Client: A phenylalanine sits on a helix of my target, right beside a glutamate. The target is a HEPN domain-containing protein from Hyphomicrobiales, and the binder is a nanobody, numbered sequentially along its chain.

Target: MTLERNTLQAIAGAKLRDAELLFQNQRYSNAYYLFGYAAEIAIKSRISRLFQPDTIPDKKFVQDVYSHDLNRLIALAGLFSDLTQSRTASPIFDGHWSAVSDWNEASRYDMIDVFEATAMRNAMVDEEQGIFRWLQERW

Starting nanobody: EVQLVESGGGLVQPGRSLTLSCAASGFTFRKYRMGWYRQAPGKQRELVAAIIAVNANAADSVKGRFTISRDNAKNSIYLQMNSLRPEDTALYYCAATRRGSPDYEYWGQGTQVTVSS

Co-folded model of the target and the binder:
Amino acid sequence: MTLERNTLQAIAGAKLRDAELLFQNQRYSNAYYLFGYAAEIAIKSRISRLFQPDTIPDKKFVQDVYSHDLNRLIALAGLFSDLTQSRTASPIFDGHWSAVSDWNEASRYDMIDVFEATAMRNAMVDEEQGIFRWLQERW
Amino acid sequence: EVQLVESGGGLVQPGRSLTLSCAASGFTFRKYRMGWYRQAPGKQRELVAAIIAVNANAADSVKGRFTISRDNAKNSIYLQMNSLRPEDTALYYCAATRRGSPDYEYWGQGTQVTVSS
Repeated sequence: MTLERNTLQAIAGAKLRDAELLFQNQRYSNAYYLFGYAAEIAIKSRISRLFQPDTIPDKKFVQDVYSHDLNRLIALAGLFSDLTQSRTASPIFDGHWSAVSDWNEASRYDMIDVFEATAMRNAMVDEEQGIFRWLQERW
Repeated sequence: EVQLVESGGGLVQPGRSLTLSCAASGFTFRKYRMGWYRQAPGKQRELVAAIIAVNANAADSVKGRFTISRDNAKNSIYLQMNSLRPEDTALYYCAATRRGSPDYEYWGQGTQVTVSS
């Protein structure tokens, strides 16, 4: 199945809404997981802009796209400089990215309490300094 | 070597305030979830407050009275305890773990807080 950029964007938004619903129903481990997954998919939607039509991408590039390491994906998306600038400009944003970037796909096996889930939620959806909106502006 | 050193405990009268401190060393402080736990005699150890990156939260039993804070420049966390009650009497522990872990890896020796007339 080939996933287009706008489909990835829609999926990322849906995962964010699903995570919020789970959080509100005290399903903290699942909420935590889906919040992080929304960030991963959002970054991958931007990475999709970097594939050239009618070419075969570099093998390392293809392997890195399947990473679940958000810092690696940010670099692959060409957002490392923007991220560094935003982190330097705002201690709150820096803390939010730190919280989100500790996530990976193995987090589906983690037992997450309300405090960890709340920190992830706030990092993703903070009105002014939220990671998801930051990604939306650049995807 | 990882060290967590609590301080600031003591004997206080009900209704008074106390600030606990925990100095950390031996790990990349900003990457760790920090928390305060307490254990009263004959009771299970319970989480009092936690701070994860910039997000501070207190347990329901102390919400509105206790506030956790973090100073990354000093590798320290603090617990501001207001309106102290006799049931807050406990040994208070500082704890640290990598974020995403359910169990705290490192524990301090504890500092005693006694609230009594």

Consultant: Every structure and effect on binding here is a computed best guess, and none is a measurement. Each round is compared with the template, the best design so far. Replacements are always in the binder.

Client: Round 1 makes p.Lys31Ala in CDR1, with p.Gly100Asp and p.Pro102Tyr in CDR3. What happens?

Consultant: The starting nanobody has no reliable placement, so its contacts are unknown. The result is a predicted loss. The variant cannot be placed either, which leaves the cause open.

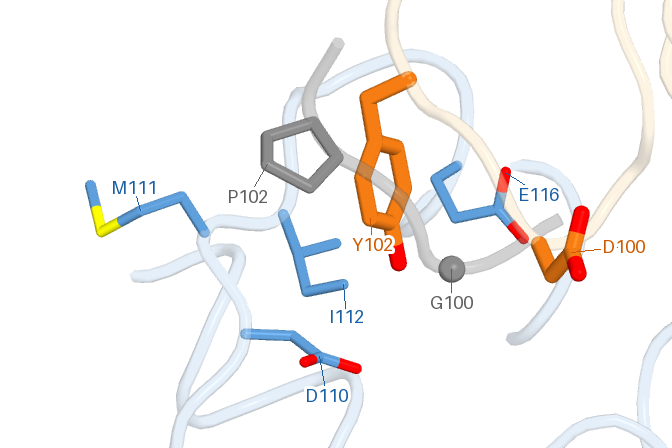
Replacements p.Pro102Tyr and p.Gly100Asp near target Asp110, Met111, Ile112 and Glu116, with old side chains gray, new ones orange and target residues blue. Here and below, any dashes link polar atoms that lie close in one sampled model; the discussion ignores those that don't recur across predictions.

Client: Round 2 is p.Ile52Asn, in CDR2.

Consultant: Ile52 has no assignable partners yet, and replacing it brings a predicted loss. The placement stays uncertain, so contacts offer no explanation.

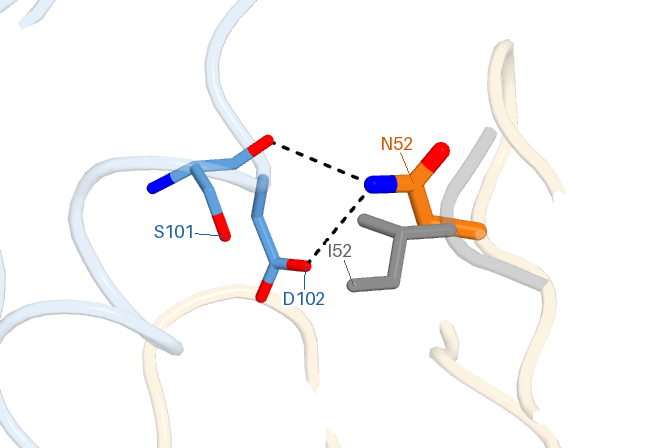
Replacement p.Ile52Asn near target Ser101 and Asp102, with the old binder laid onto the new pose.

Client: What about round 3, p.Gly100Arg with p.Pro102Thr?

Consultant: Neither old residue has known contacts. This is a large predicted gain and becomes the template. The nanobody now takes a definite position, with Arg100 forming a salt bridge to target Asp110. It also hydrogen-bonds to the target's Tyr32 and Asp102 backbone, and lies against its Tyr32, Ser107, Ile112 and Glu116. Binder Thr102 touches target Asp113. A long, positive side chain plausibly suits this acidic patch, though the replacements share the credit.

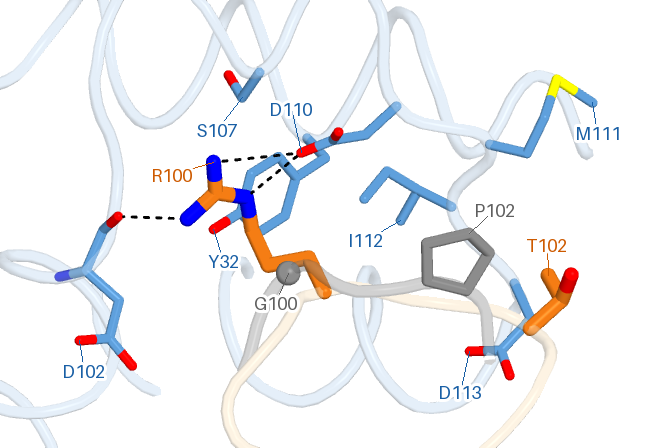
Replacements p.Gly100Arg and p.Pro102Thr among target Tyr32, Asp102, Ser107, Asp110 and Asp113.

Client: Round 4 pairs p.Asn55Tyr with p.Arg100Trp.

Consultant: Asn55, in CDR2, touches target Ala119 and hydrogen-bonds to its backbone, while Arg100 holds the network just described. A large predicted loss follows. The nanobody no longer docks convincingly, perhaps because tryptophan cannot supply the salt bridge, although the tyrosine may also contribute.

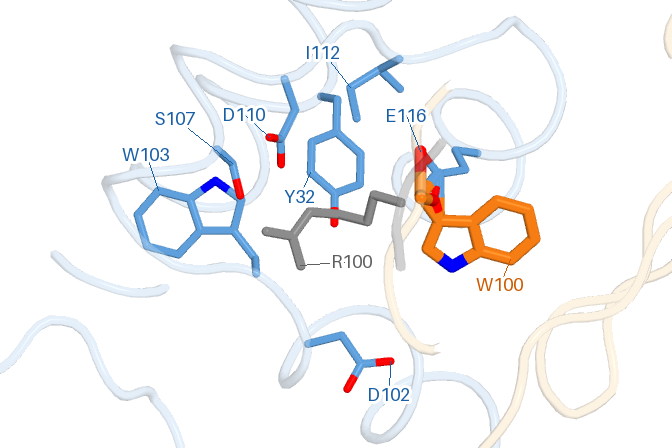
Replacement p.Arg100Trp among target Tyr32, Trp103, Asp110 and Glu116.

Client: And round 5, with p.Arg33Ala, p.Asn57Asp and p.Arg100Pro?

Consultant: Arg33, in CDR1, forms salt bridges with target Asp102 and Glu116. Asn57 rests on the target's helical phenylalanine, Phe115, and Arg100 pairs with target Asp110. The set gives a predicted loss. The nanobody shifts: Ala33 has no lasting partner, Asp57 stays on Phe115, and Pro100 only touches Glu116. Binder Arg99 takes over Asp110, apparently too little to make up for the missing arginines.

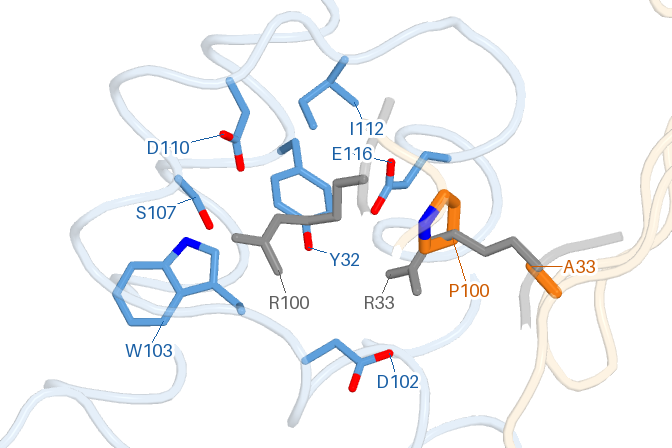
Replacements p.Arg100Pro and p.Arg33Ala near target Tyr32, Asp102, Asp110 and Glu116.

Client: Round 6 brings p.Thr28Asp, p.Ser101Arg and p.Asp103Glu.

Consultant: Binder Ser101 just grazes target Met111, and the others make no stable contact. The outcome is a predicted gain, so all three enter the template. None of the new side chains holds the target, but other contacts change. Arg33 trades target Asp102 for Asp113, binder Arg99 gains hydrogen bonds to target Ser98, and Arg100 loses its hydrogen bond to target Tyr32. The benefit is probably indirect, perhaps through loop shape.

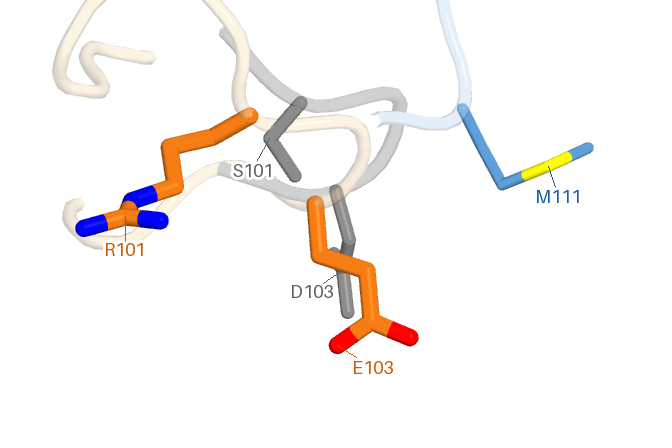
Replacements p.Ser101Arg and p.Asp103Glu near target Met111.

Client: How does round 7 go, with p.Arg33Ala and p.Asn55Asp?

Consultant: Arg33 now bridges target Asp113 and Glu116, and Asn55 touches target Ala119. It ends in a predicted loss. Asp55 keeps that contact and adds a hydrogen bond to target Asn122, but Ala33 disengages and Arg99 releases the target's Ser98 backbone. The lost salt bridges likely outweigh the new bond.

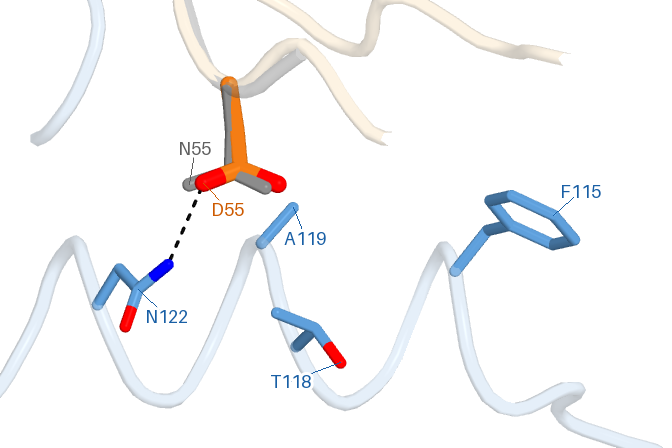
Replacement p.Asn55Asp beside target Phe115, Thr118, Ala119 and Asn122.

Client: Round 8 is p.Ala53Leu alone.

Consultant: Ala53 sits against target Gly95, and enlarging it is a predicted loss. Leucine lies on target Ser98 and Ala99 instead, while binder Arg99 loses its hydrogen bonds to Ser98. Glycine lets a partner approach a helix closely, so extra bulk here may displace neighboring contacts.

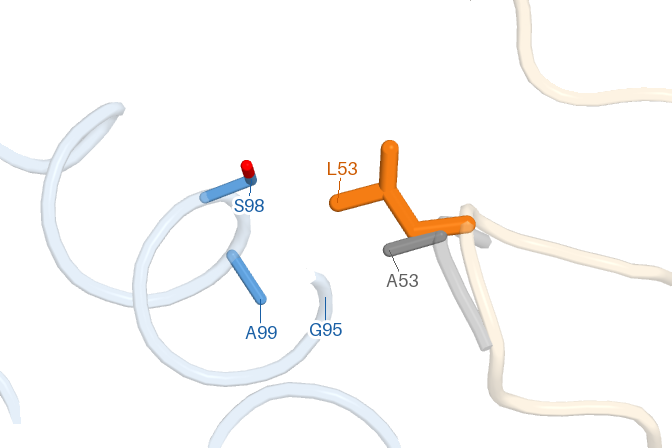
Replacement p.Ala53Leu beside target Gly95, Ser98 and Ala99.

Client: Round 9 combines p.Arg33Tyr and p.Asn57Ile.

Consultant: Arg33 pairs with target Asp113 and Glu116, and Asn57 leans on target Phe115. Together the replacements produce a predicted loss. Ile57 covers target Phe115, Thr118 and Ala119, and Tyr33 hydrogen-bonds to target Asp102, but Arg99 loses its bonds to that aspartate and to target Ser98. Broader packing seems not to repay the lost charge pairing.

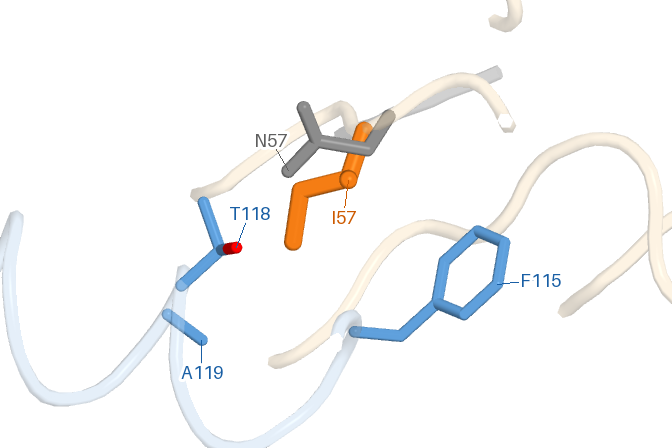
Replacement p.Asn57Ile beside target Phe115, Thr118 and Ala119.

Client: What does p.Val54Leu do in round 10?

Consultant: Val54 also rests on target Gly95. This change registers a predicted loss. Leucine moves to target Ile92, Arg33 switches from target Asp113 back to Asp102, and Arg99 lets go of target Ser98, although Arg100 regains its bond to target Tyr32. The longer side chain may nudge the whole interface.

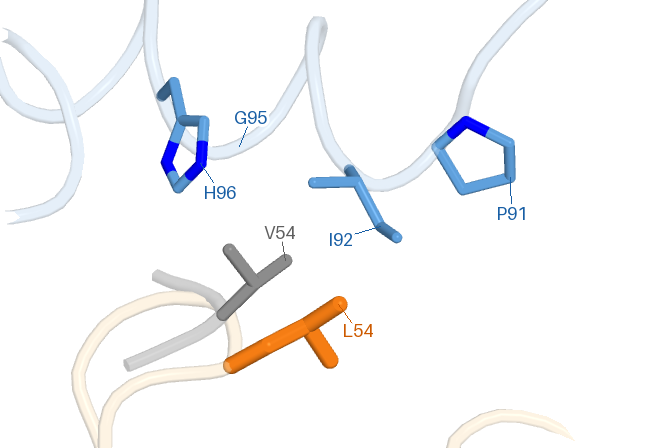
Replacement p.Val54Leu near target Pro91, Ile92, Gly95 and His96.

Client: Round 11 has p.Ala53Glu and p.Val54Gly.

Consultant: Both old residues contact target Gly95, and the verdict is a predicted loss. Glu53 keeps that contact and hydrogen-bonds to target Ser98, but Gly54 holds nothing. Arg100 packs less fully, and binder Arg30 approaches target Arg87. Lost packing and repulsion between like charges could each matter.

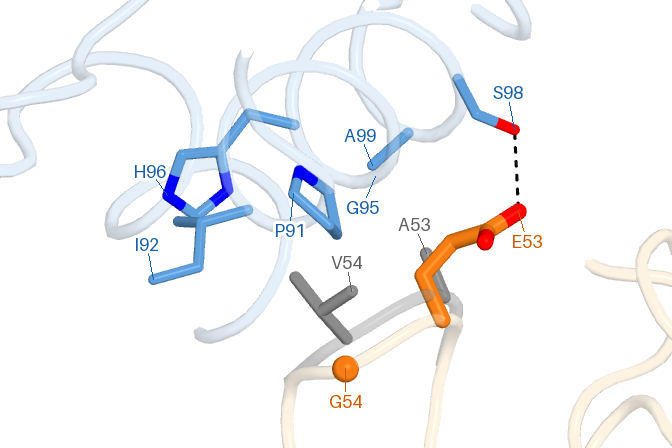
Replacements p.Ala53Glu and p.Val54Gly near target Ile92, Gly95 and Ser98.

Client: Round 12 takes p.Arg33Tyr by itself.

Consultant: Arg33 starts with its salt bridges to target Asp113 and Glu116. The replacement is a predicted loss. Tyrosine offers only a hydrogen bond to target Asp102, and Arg99 again loses its bonds to target Ser98. This isolates position 33 and suggests that its positive charge matters.

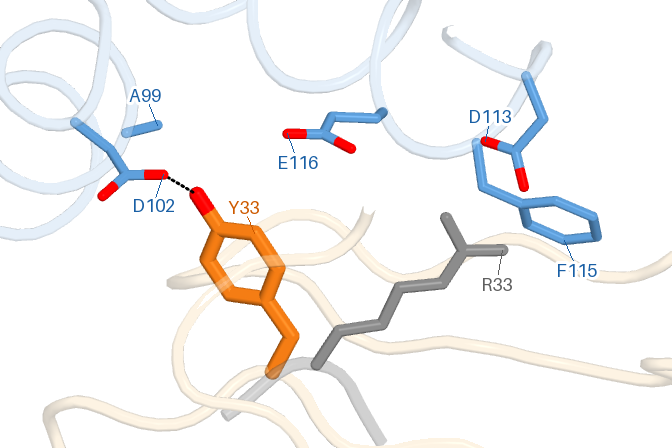
Replacement p.Arg33Tyr among target Asp102, Asp113, Phe115 and Glu116.

Client: And p.Ala56Gly, in round 13?

Consultant: Ala56, in CDR2, has no persistent contact with the target. A predicted gain results, and Gly56 joins the template. Glycine makes no contact either, so the interface does not explain it. Its backbone freedom might ease the turn of the loop.

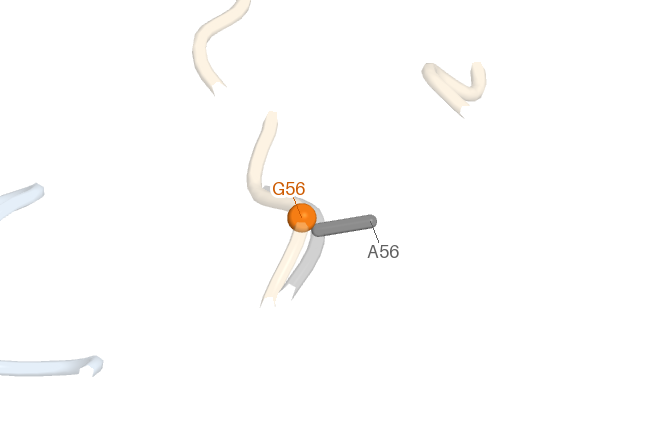
Replacement p.Ala56Gly, with no target residue close enough to be drawn.

Client: Round 14 makes p.Arg33Leu, p.Val54Ala and p.Arg101Gln.

Consultant: Arg33 bridges target Asp113 and Glu116, Val54 meets target Gly95, and Arg101 has no regular partner. Here the predicted loss is large. No dependable placement remains. Removing the charge at 33 is a plausible cause, but its share cannot be separated from the others.

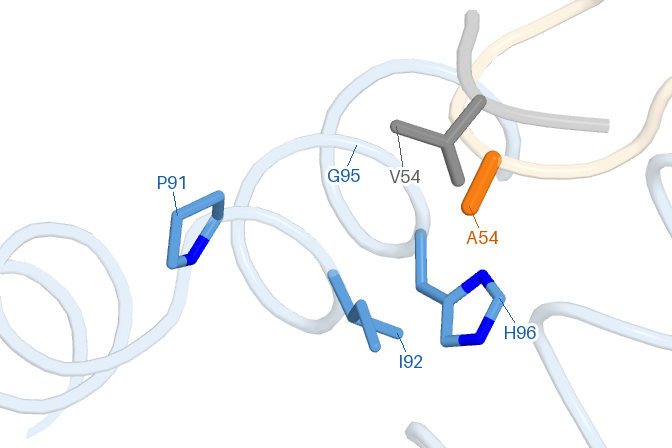
Replacement p.Val54Ala near target Pro91, Ile92, Gly95 and His96.

Client: What comes of round 15, p.Val54Tyr with p.Asn57Phe?

Consultant: Val54 touches target Gly95, and Asn57 now lies against target Phe115 and Thr118. The pair causes a large predicted loss. The rings keep those contacts, and Tyr54 adds target Pro91. Binder Arg30 gains a salt bridge to target Asp94 but nears target Arg87. Bulk or repulsion may be involved, though the contacts hardly explain so large a drop.

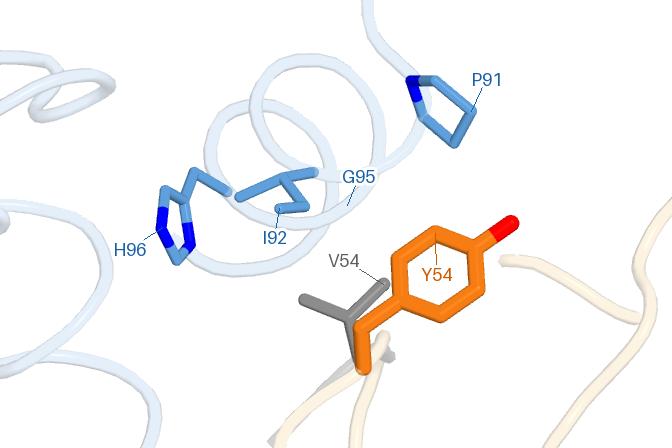
Replacement p.Val54Tyr near target Pro91, Ile92, Gly95 and His96.

Client: Round 16 changes CDR3 with p.Arg98Lys, p.Thr102Pro and p.Glu103Asp.

Consultant: Of these, only Thr102 touches the target, at Asp113. The prediction is essentially unchanged, and the template stays. None of the new residues engages the target, so the threonine contact looks dispensable. That points to Arg100 as the likelier source of the predicted gain in round 3.

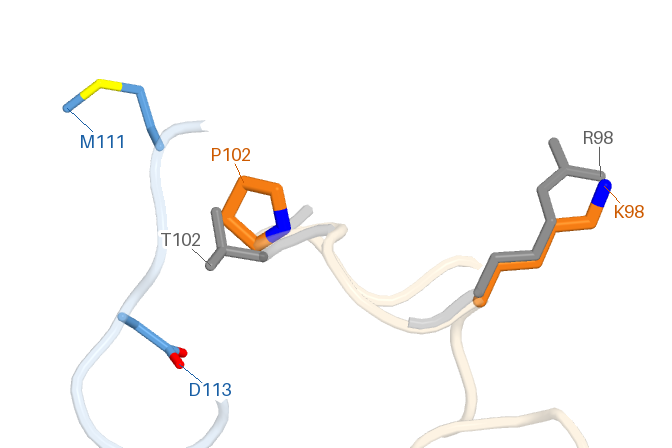
Replacements p.Thr102Pro and p.Arg98Lys near target Met111 and Asp113.

Client: Round 17 has p.Asp28Thr, p.Phe29Ile and p.Asn57Leu.

Consultant: Asp28 and Phe29 lack firm target contacts, while Asn57 rests on target Phe115 and Thr118. This comes out as a predicted loss. Leu57 contacts target Val114 and Phe115, Arg99 loses a hydrogen bond to target Ser98, and Thr102 leaves target Asp113. Leucine may sit differently on the helix, or the CDR1 replacements may reshape their loop.

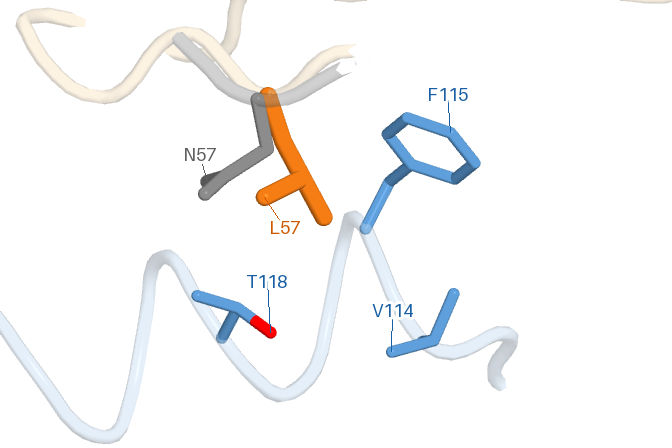
Replacement p.Asn57Leu beside target Val114, Phe115 and Thr118.

Client: Which design is best overall?

Consultant: The template from round 13, carrying p.Thr28Asp, p.Ala56Gly, p.Gly100Arg, p.Ser101Arg, p.Pro102Thr and p.Asp103Glu. It is a large predicted gain over the start, with moderate confidence in the modelled interface.

Its sequence: EVQLVESGGGLVQPGRSLTLSCAASGFDFRKYRMGWYRQAPGKQRELVAAIIAVNGNAADSVKGRFTISRDNAKNSIYLQMNSLRPEDTALYYCAATRRRRTEYEYWGQGTQVTVSS

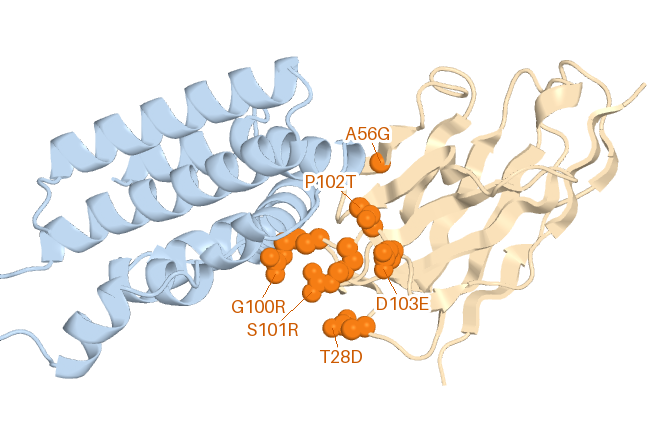
The whole final complex, with the target pale blue, the binder pale orange and side chains that differ from the start as orange spheres.

Client: So what does this target want from a binder?

Consultant: The predictions favor arginines facing its acidic residues. Binder Arg33 pairs with target Asp113 and Glu116, and Arg99 with target Asp102 while bonding to Ser98. Arg100 pairs with target Asp110 and lies against the target's Tyr32 and Ile112.

They also favor keeping binder Leu47, Ala50, Ile52 and Asn57 around target Phe115, with Asn55 on target Ala119, although this rests mostly on contacts and combined replacements. Opposite target Gly95 they prefer compact side chains, Ala53 and Val54, with glycine nearby at binder position 56.

They disfavor removing the charge at binder 33 or 100 and adding bulk at 53 or 54. Extra packing or a new hydrogen bond is no assurance of a predicted gain, especially when it disturbs the arginines' contacts.